A phenylalanine tucked between the two active-site cysteines lent its aromatic ring to the binding site on the target, a tick mitochondrial glutaredoxin-2. Around it lay a tyrosine-bearing loop and helices rich in charged side chains. The binder was an antibody Fv, numbered here sequentially along each of its heavy and light chains.

Target sequence: MSAATDFIEQTLEKNPVVIFSKSYCPFCHKAKRVFDELQVPYLAVELDGRADGGDIQEVLKQKTGARTVPRVFVNKQCLGGGSDVENMYREEKLQKLLQSNGLL

Starting design: VH: EVQLVQSGAEVKKPGESLKISCKGSGYLLKPGYIGWVRQMPGKGLEWMGIIPLDDLEARYSPSFQGQVTISADKSITTAYLQWSSLKASDTAMYYCARLIMISPDTWEFLWGQGTLVTVSS VL: DIVMTQTPLSSPVTLGQPASISCRSSQSLESFQGINYLSWLQQRPGQPPRLLIYEGSKRLSGVPDRFSGSGAGTDFTLKISRVEAEDVGVYYCMQIDDDTATFGGGTKVEIK

Computed backbone of the complex, before any changes:
């Protein structure tokens, strides 16, 4: 297993909500605002500040089918990107998911 | 002052290749997103695609997928738009644009000055 | 995908008279927080586009107050209360969603 794989798995194990992000990315900001509105804590992993950011993105591609940011996880399940998360919020699917996992 | 500076005007013949550039200066040295917009003579603005400067994976409008190449060199904060074989219909003004934050809730484009490409037989 | 329709295509205006430009989107541009992500751009002859209005109605610093934006959801309007010679050009509505920007077809404002 690569170091990037280990990092992702450990991060998802320790943190119920994880957003793999880049600090300059407006689409990442969109995803974060949904969780901020719900007052649900999340860990943002800022890949542009990491030497291994590209390696992490490649493993995310293998795990989820996309290497783009944001990549949003709730209890190890990938929800997709910022627009996916916002749509789930509008449809109340995100709130139900978070409630069923004891996060809301 | 924050600026996007594009390479100069080009006059080319059909079938020739071309690579034009868009360089950020000053505040724009950080990684970010550069988009490209075409404006054919007398026509409106058309979105071509976008590239994040740090991971360099361009995304294209469906109309431009396979028609052009968007690339970048993050070490000099420069994005490129490239044709392998120009057509007369590629005659247009080409703008680069960078997403910048103008409020806590909104990102907008900062526009380059444009590069006129003329392709004629 | 989002389609943005502007009317009119051309707006010849007497100096000092008002101009009104409409933009309709095929989908709501309102965020879950009620923010309308619709921008208005001005392109003067021979110049690149420049931002005038963002979030549907907020003027960028330095833009004269004769420019105003209004509307919500799918219907937006740009008004110029008293057209000046320097206002000649093409005006575009625009939205940015994820990795795509969409432009209206443009409205040419000219002095008659």

At the start, heavy-chain loops met target K22, Y24 and P26, light CDR-L3 lay against target F27, and light CDR-L1 reached the helices carrying target R33 and R90. All structures and binding outcomes below were predicted by computer, and none was measured.

## Trial 1: light F32V/D99Y

Light F32V/D99Y was predicted to boost binding greatly over the starting design. Light D99 had only grazed target F27, whereas the tyrosine packed against target F27 and T68 and hydrogen-bonded to the backbone of target V69. Light V32 kept the phenylalanine's contacts with target R33, V34, E37 and Y89, giving up E86. Light I96 also settled against target F27. Better burial of that ring plausibly helped, though the changes came together and shared the credit. Both were carried forward into the running best.

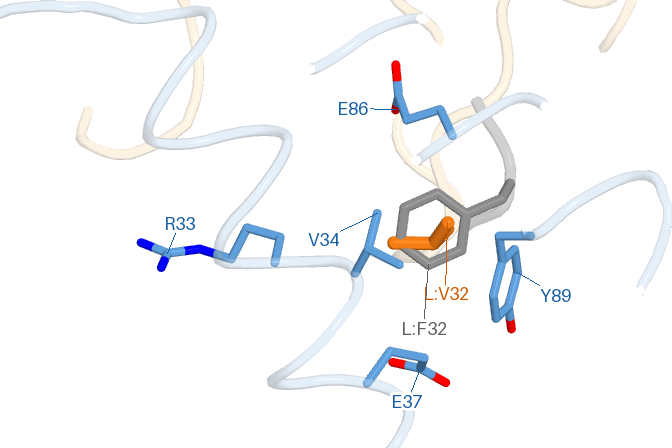
Light F32V beside target R33, V34, E37, E86 and Y89, with the old side chain gray, the new one orange and target residues blue. Each close-up shows one of several predicted models, with close polar atoms joined by dashes; the text follows the consensus of the predictions, so the two can differ.

## Trial 2: heavy D54S/D105S

The predicted effect of heavy D54S/D105S was strongly negative. Heavy S54 still hydrogen-bonded to target Y24, but offered target K22 only a hydrogen bond in place of packing and a salt bridge. Heavy S105 scarcely reached target R33, the aspartate's former salt-bridge partner. Small neutral side chains probably returned too little for the charge pairs they removed, and the variant was dropped.

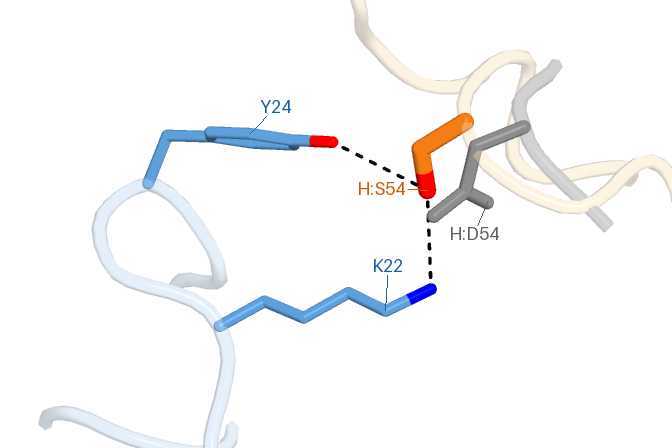
Heavy D54S with target K22 and Y24.

## Trial 3: light V32W/D97L

Light V32W/D97L was expected to reduce affinity. The tryptophan kept the valine's partners and added target E86. The leucine relieved the like-charge approach of light D97 to target E86, but forfeited a salt bridge with target K30 and only brushed target F27. Light I96 also came off target F27. Either change could have been responsible, and neither was kept.

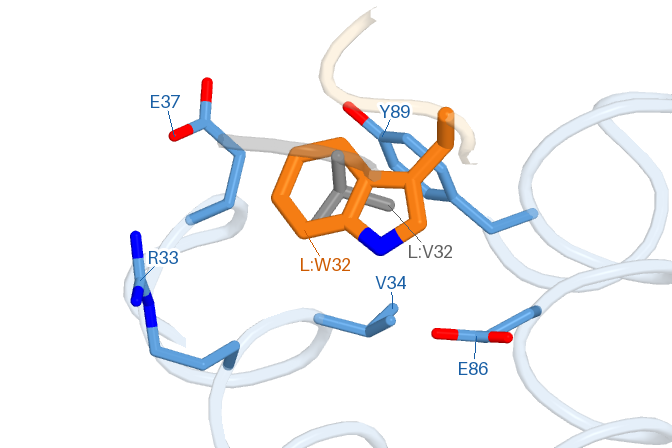
Light V32W with target R33, V34, E37, E86 and Y89.

## Trial 4: heavy P104L/light Q33L

Together, heavy P104L and light Q33L were predicted to diminish binding. Heavy P104 had skimmed target H29 and R33, and its replacement skimmed only H29. Light L33 rested on target R33, as the glutamine had. Farther away, heavy E57 lost a salt bridge with target K61. The leucines found no new partners, but the local contacts did not explain the decline.

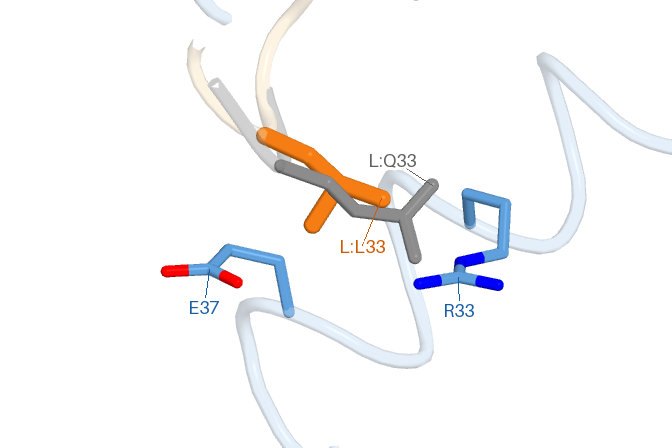
Light Q33L with target R33 and E37.

## Trial 5: light Y99F

For light Y99F, the predicted effect was negative. The ring still lay against target F27 and T68, but the hydrogen bond to the backbone of target V69 disappeared, as did the salt bridge from heavy E57 to target K61. Phenylalanine differs from tyrosine only by a hydroxyl, so this comparison suggested that the hydroxyl's bond to the backbone was useful. Light Y99 stayed.

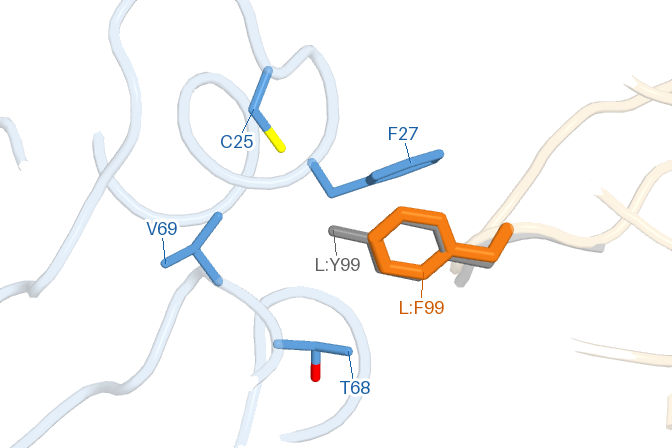
Light Y99F with target C25, F27, T68 and V69.

## Trial 6: light I96M/D97G

Light I96M/D97G left predicted binding about the same. The methionine preserved packing on target F27, and its backbone hydrogen-bonded to target K30. The glycine removed both an attraction to target K30 and a repulsion from target E86, while light D98 gained hydrogen bonds to target S83. Gains and losses may have cancelled, and the running best stood.

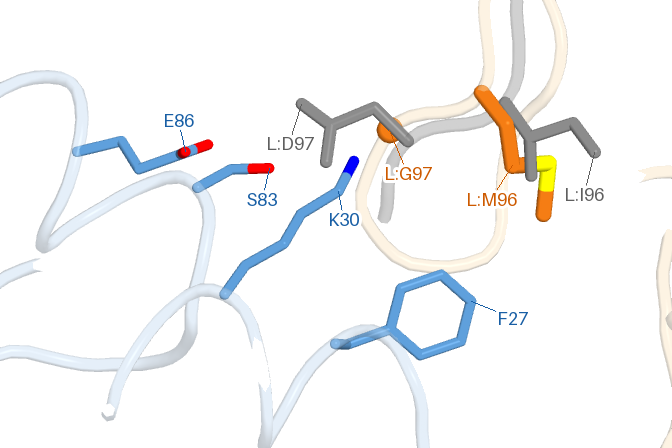
Light I96M/D97G with target F27, K30, S83 and E86.

## Trial 7: heavy D55M/light V32D

Heavy D55M/light V32D was expected to reduce affinity sharply. The variant could not be placed reliably on the target, so its contacts were unknown. In the running best, heavy D55 formed salt bridges with target K22 and R67, which methionine could not supply. Light V32 sat against target V34, Y89 and the acidic E37, a likely poor setting for a carboxylate. Either mismatch might have unsettled the complex.

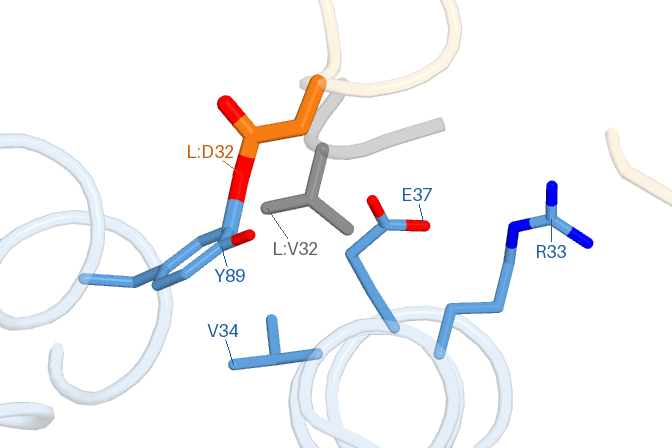
Light V32D with target R33, V34, E37 and Y89.

## Trial 8: light S28Y

The predicted effect of light S28Y was neutral. Serine and tyrosine alike made only glancing contact with target R90. At this rim position the larger ring apparently found nothing to grip, and it was not carried forward.

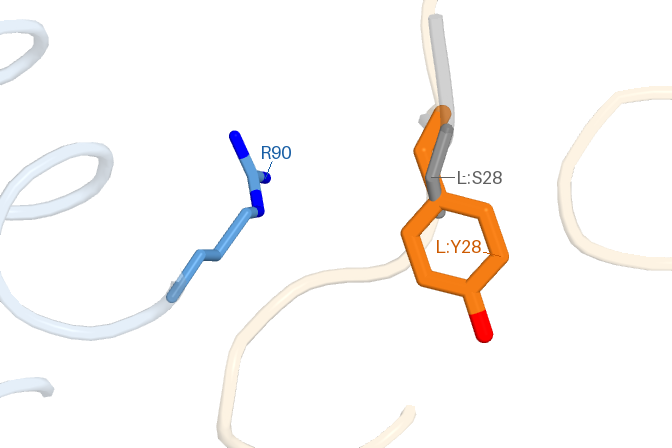
Light S28Y with target R90.

## Trial 9: heavy D105Y/light Q33K

Heavy D105Y/light Q33K was expected to enhance affinity. Heavy Y105 exchanged the aspartate's salt bridge with target R33 for packing on target R33 and D36, plus a hydrogen bond to D36. Light K33 lay against target E37, whereas the glutamine had rested on target R33. Light S31 also gained a hydrogen bond to target E86.

Aromatic rings pack well along arginine, and lysine complements a nearby glutamate, so either change may have suited this helix. The pair joined the running best.

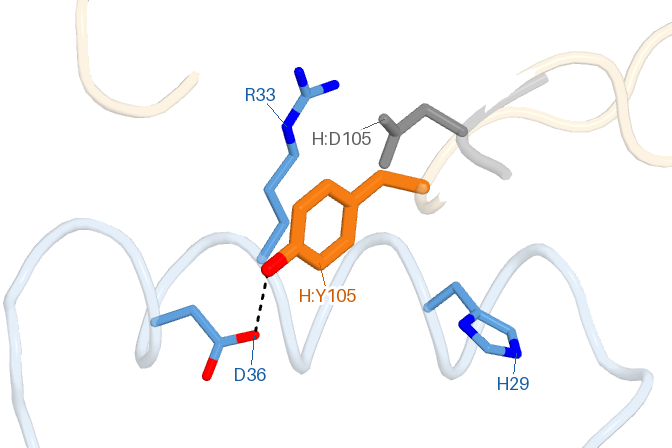
Heavy D105Y with target H29, R33 and D36.

## Trial 10: light D98S/Y99G

Light D98S/Y99G was predicted to diminish binding severely. No dependable bound structure emerged. Light D98 had hardly touched target F27 and S83, while light Y99 had supplied ring packing and the bond to the backbone of target V69. Stripping away the tyrosine seemed the likelier cause, although this trial did not separate the changes.

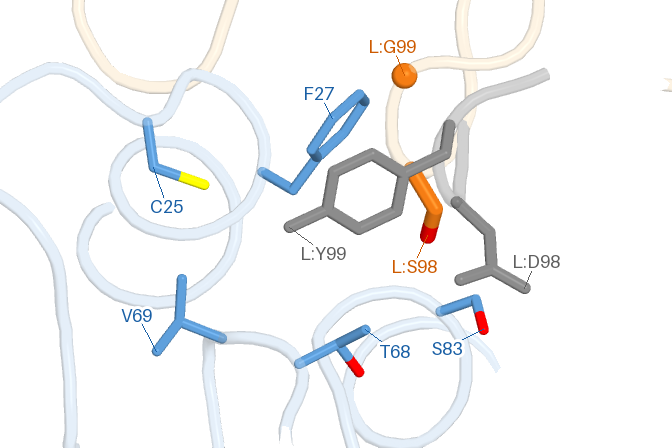
Light D98S/Y99G laid onto the earlier design's pose, with target C25, F27, T68, V69 and S83.

## Trial 11: heavy P52D

Heavy P52D had a positive predicted effect. The proline had made no lasting contact with the target, but the aspartate formed a salt bridge with target K22 and both packed against and hydrogen-bonded to target Y24. It thus joined heavy D54 and D55 in an acidic cluster around the lysine. These gains appeared to outweigh the loss of the hydrogen bond from heavy D54 to target Y24 and the salt bridge from light D97 to target K30. This variant became the running best.

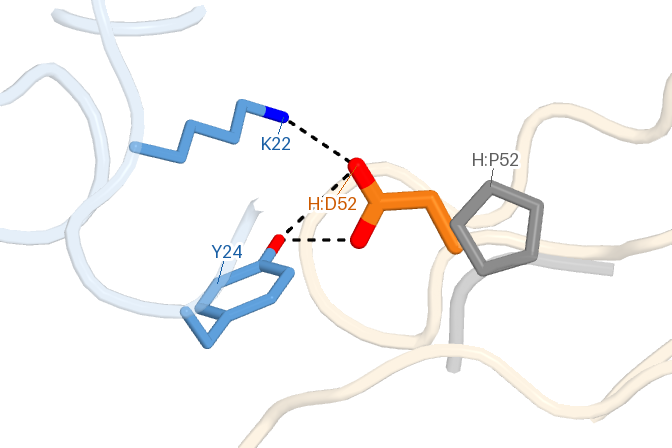
Heavy P52D with target K22 and Y24.

## Trial 12: light D98N

With light D98N, expected affinity was essentially unchanged. The amide, like the acid, only brushed target F27 and S83. Removing the charge while keeping the shape suggested that charge mattered little here, and light D98 was retained.

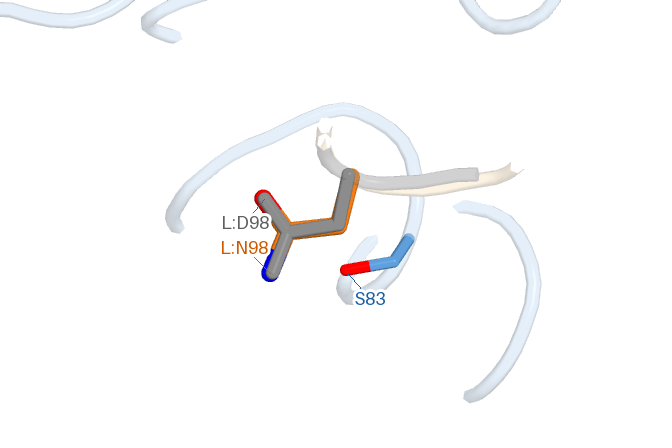
Light D98N with target S83.

## Trial 13: light I96Q

Light I96Q was predicted to diminish binding by a wide margin. The backbone hydrogen bond to target K30 survived, but packing on target F27 was lost. Heavy Y33 also withdrew from target C25 and P26, and new contacts from heavy M101 and P104 evidently did not compensate. Since isoleucine and methionine had both packed on target F27, the position seemed to call for a nonpolar side chain.

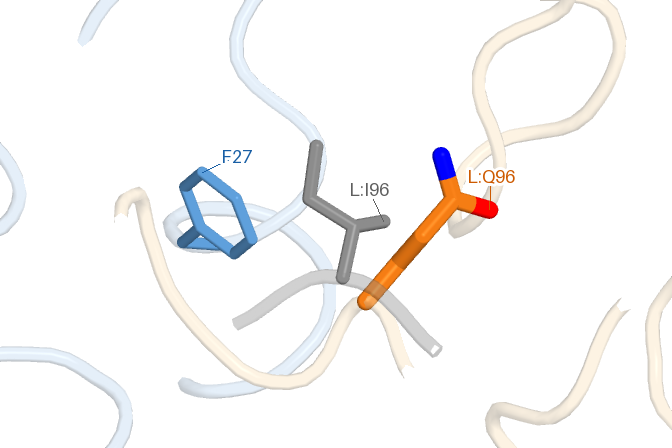
Light I96Q with target F27.

## Trial 14: light Y99D

Light Y99D, a return to the starting residue, was expected to reduce affinity. The aspartate barely reached target F27 and lost the contacts with target T68 and V69. Heavy Y33 picked up packing on target F27, and light D98 bonded to the backbone of target G82 and S83, apparently without making up the difference. This isolated change indicated that the tyrosine contributed in its own right.

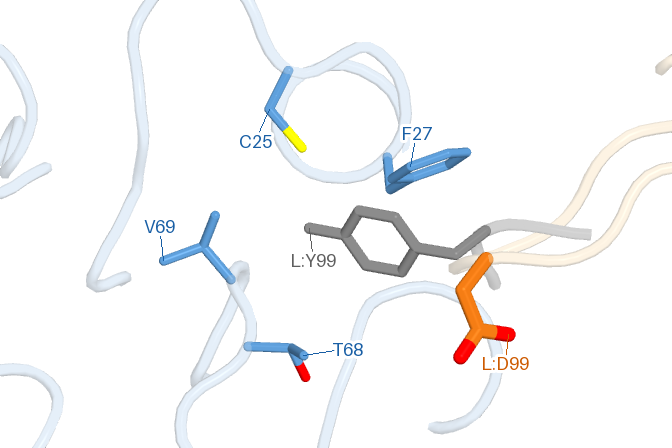
Light Y99D with target C25, F27, T68 and V69.

## Trial 15: light E30Q/A101V

The predicted effect of light E30Q/A101V was negative. Light Q30 kept the backbone hydrogen bond with target R90, and neither residue at light 101 engaged the target steadily, so direct contacts offered no explanation. Elsewhere, light S31, I35 and I96 lost contacts with target E86, R33 and K30, respectively, while other polar contacts formed. An indirect shift of the loops was one possible cause.

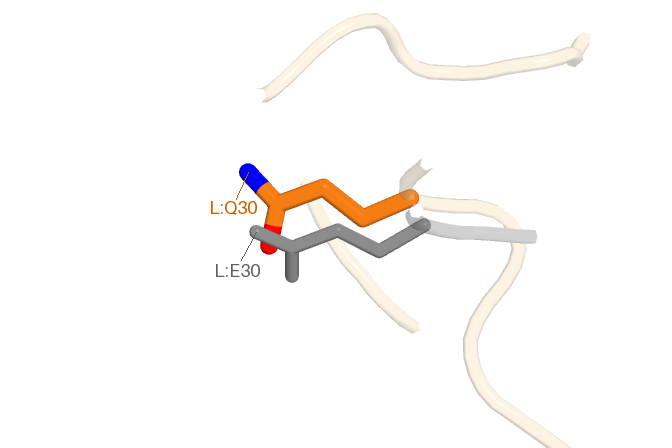
Light E30Q, with no target residue close enough to be drawn.

## Trial 16: heavy G32W/light S28E

Heavy G32W/light S28E was expected to reduce affinity greatly. Heavy G32 had grazed target Y24, whereas the tryptophan found no stable contact. Light E28 packed against target R90, and light D97 again approached the like charge of target E86. The contacts did not account for so large a loss, although replacing glycine with a bulky residue may have strained heavy CDR-H1.

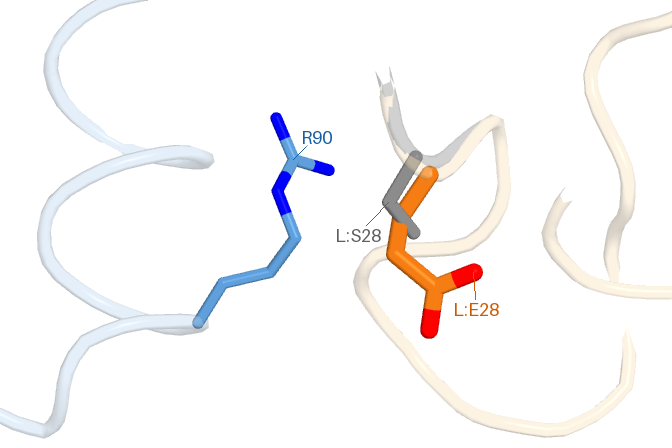
Light S28E with target R90.

## The overall best design

The best design came from trial 11 and carried heavy P52D/D105Y and light F32V/Q33K/D99Y. Together, these changes were predicted to boost binding greatly over the start.

Final design: VH: EVQLVQSGAEVKKPGESLKISCKGSGYLLKPGYIGWVRQMPGKGLEWMGIIDLDDLEARYSPSFQGQVTISADKSITTAYLQWSSLKASDTAMYYCARLIMISPYTWEFLWGQGTLVTVSS VL: DIVMTQTPLSSPVTLGQPASISCRSSQSLESVKGINYLSWLQQRPGQPPRLLIYEGSKRLSGVPDRFSGSGAGTDFTLKISRVEAEDVGVYYCMQIDDYTATFGGGTKVEIK

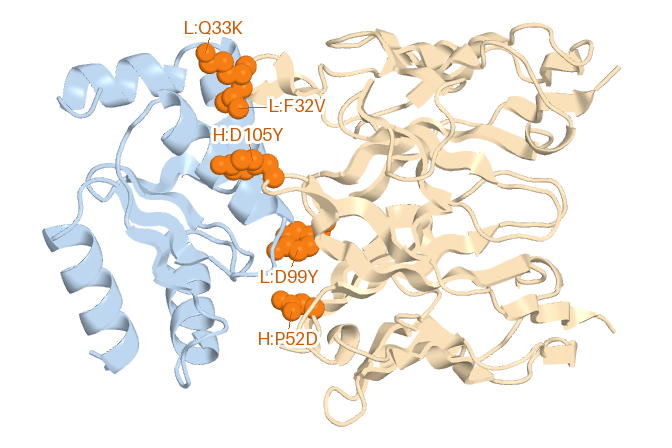
The whole final complex, with the target pale blue, the binder pale orange and side chains that differ from the start as orange spheres.

## What the predictions favored

Around target F27, the predictions favored a nonpolar side chain at light 96 and tyrosine at light 99, whose hydroxyl reached the backbone of target V69. At target K22 and Y24, they favored aspartate at heavy 52. These preferences had the clearest support, because single changes tested them. Heavy P31, Y33, L99 and W107 supplied further packing along target Y24 to H29, but were never varied.

Paired changes pointed more tentatively to keeping aspartates at heavy 54 and 55. Along the target helix bearing R33, D36 and E37, they suggested tyrosine at heavy 105, a compact hydrophobic residue at light 32 and lysine at light 33. Tyrosine at light 28 and asparagine at light 98 made little difference.

The predictions argued against a polar side chain at light 96 and against trimming the tyrosine at light 99. With less certainty, they also disfavored neutralizing the acids around target K22, placing an acid or a large ring at light 32, and adding bulk at heavy G32.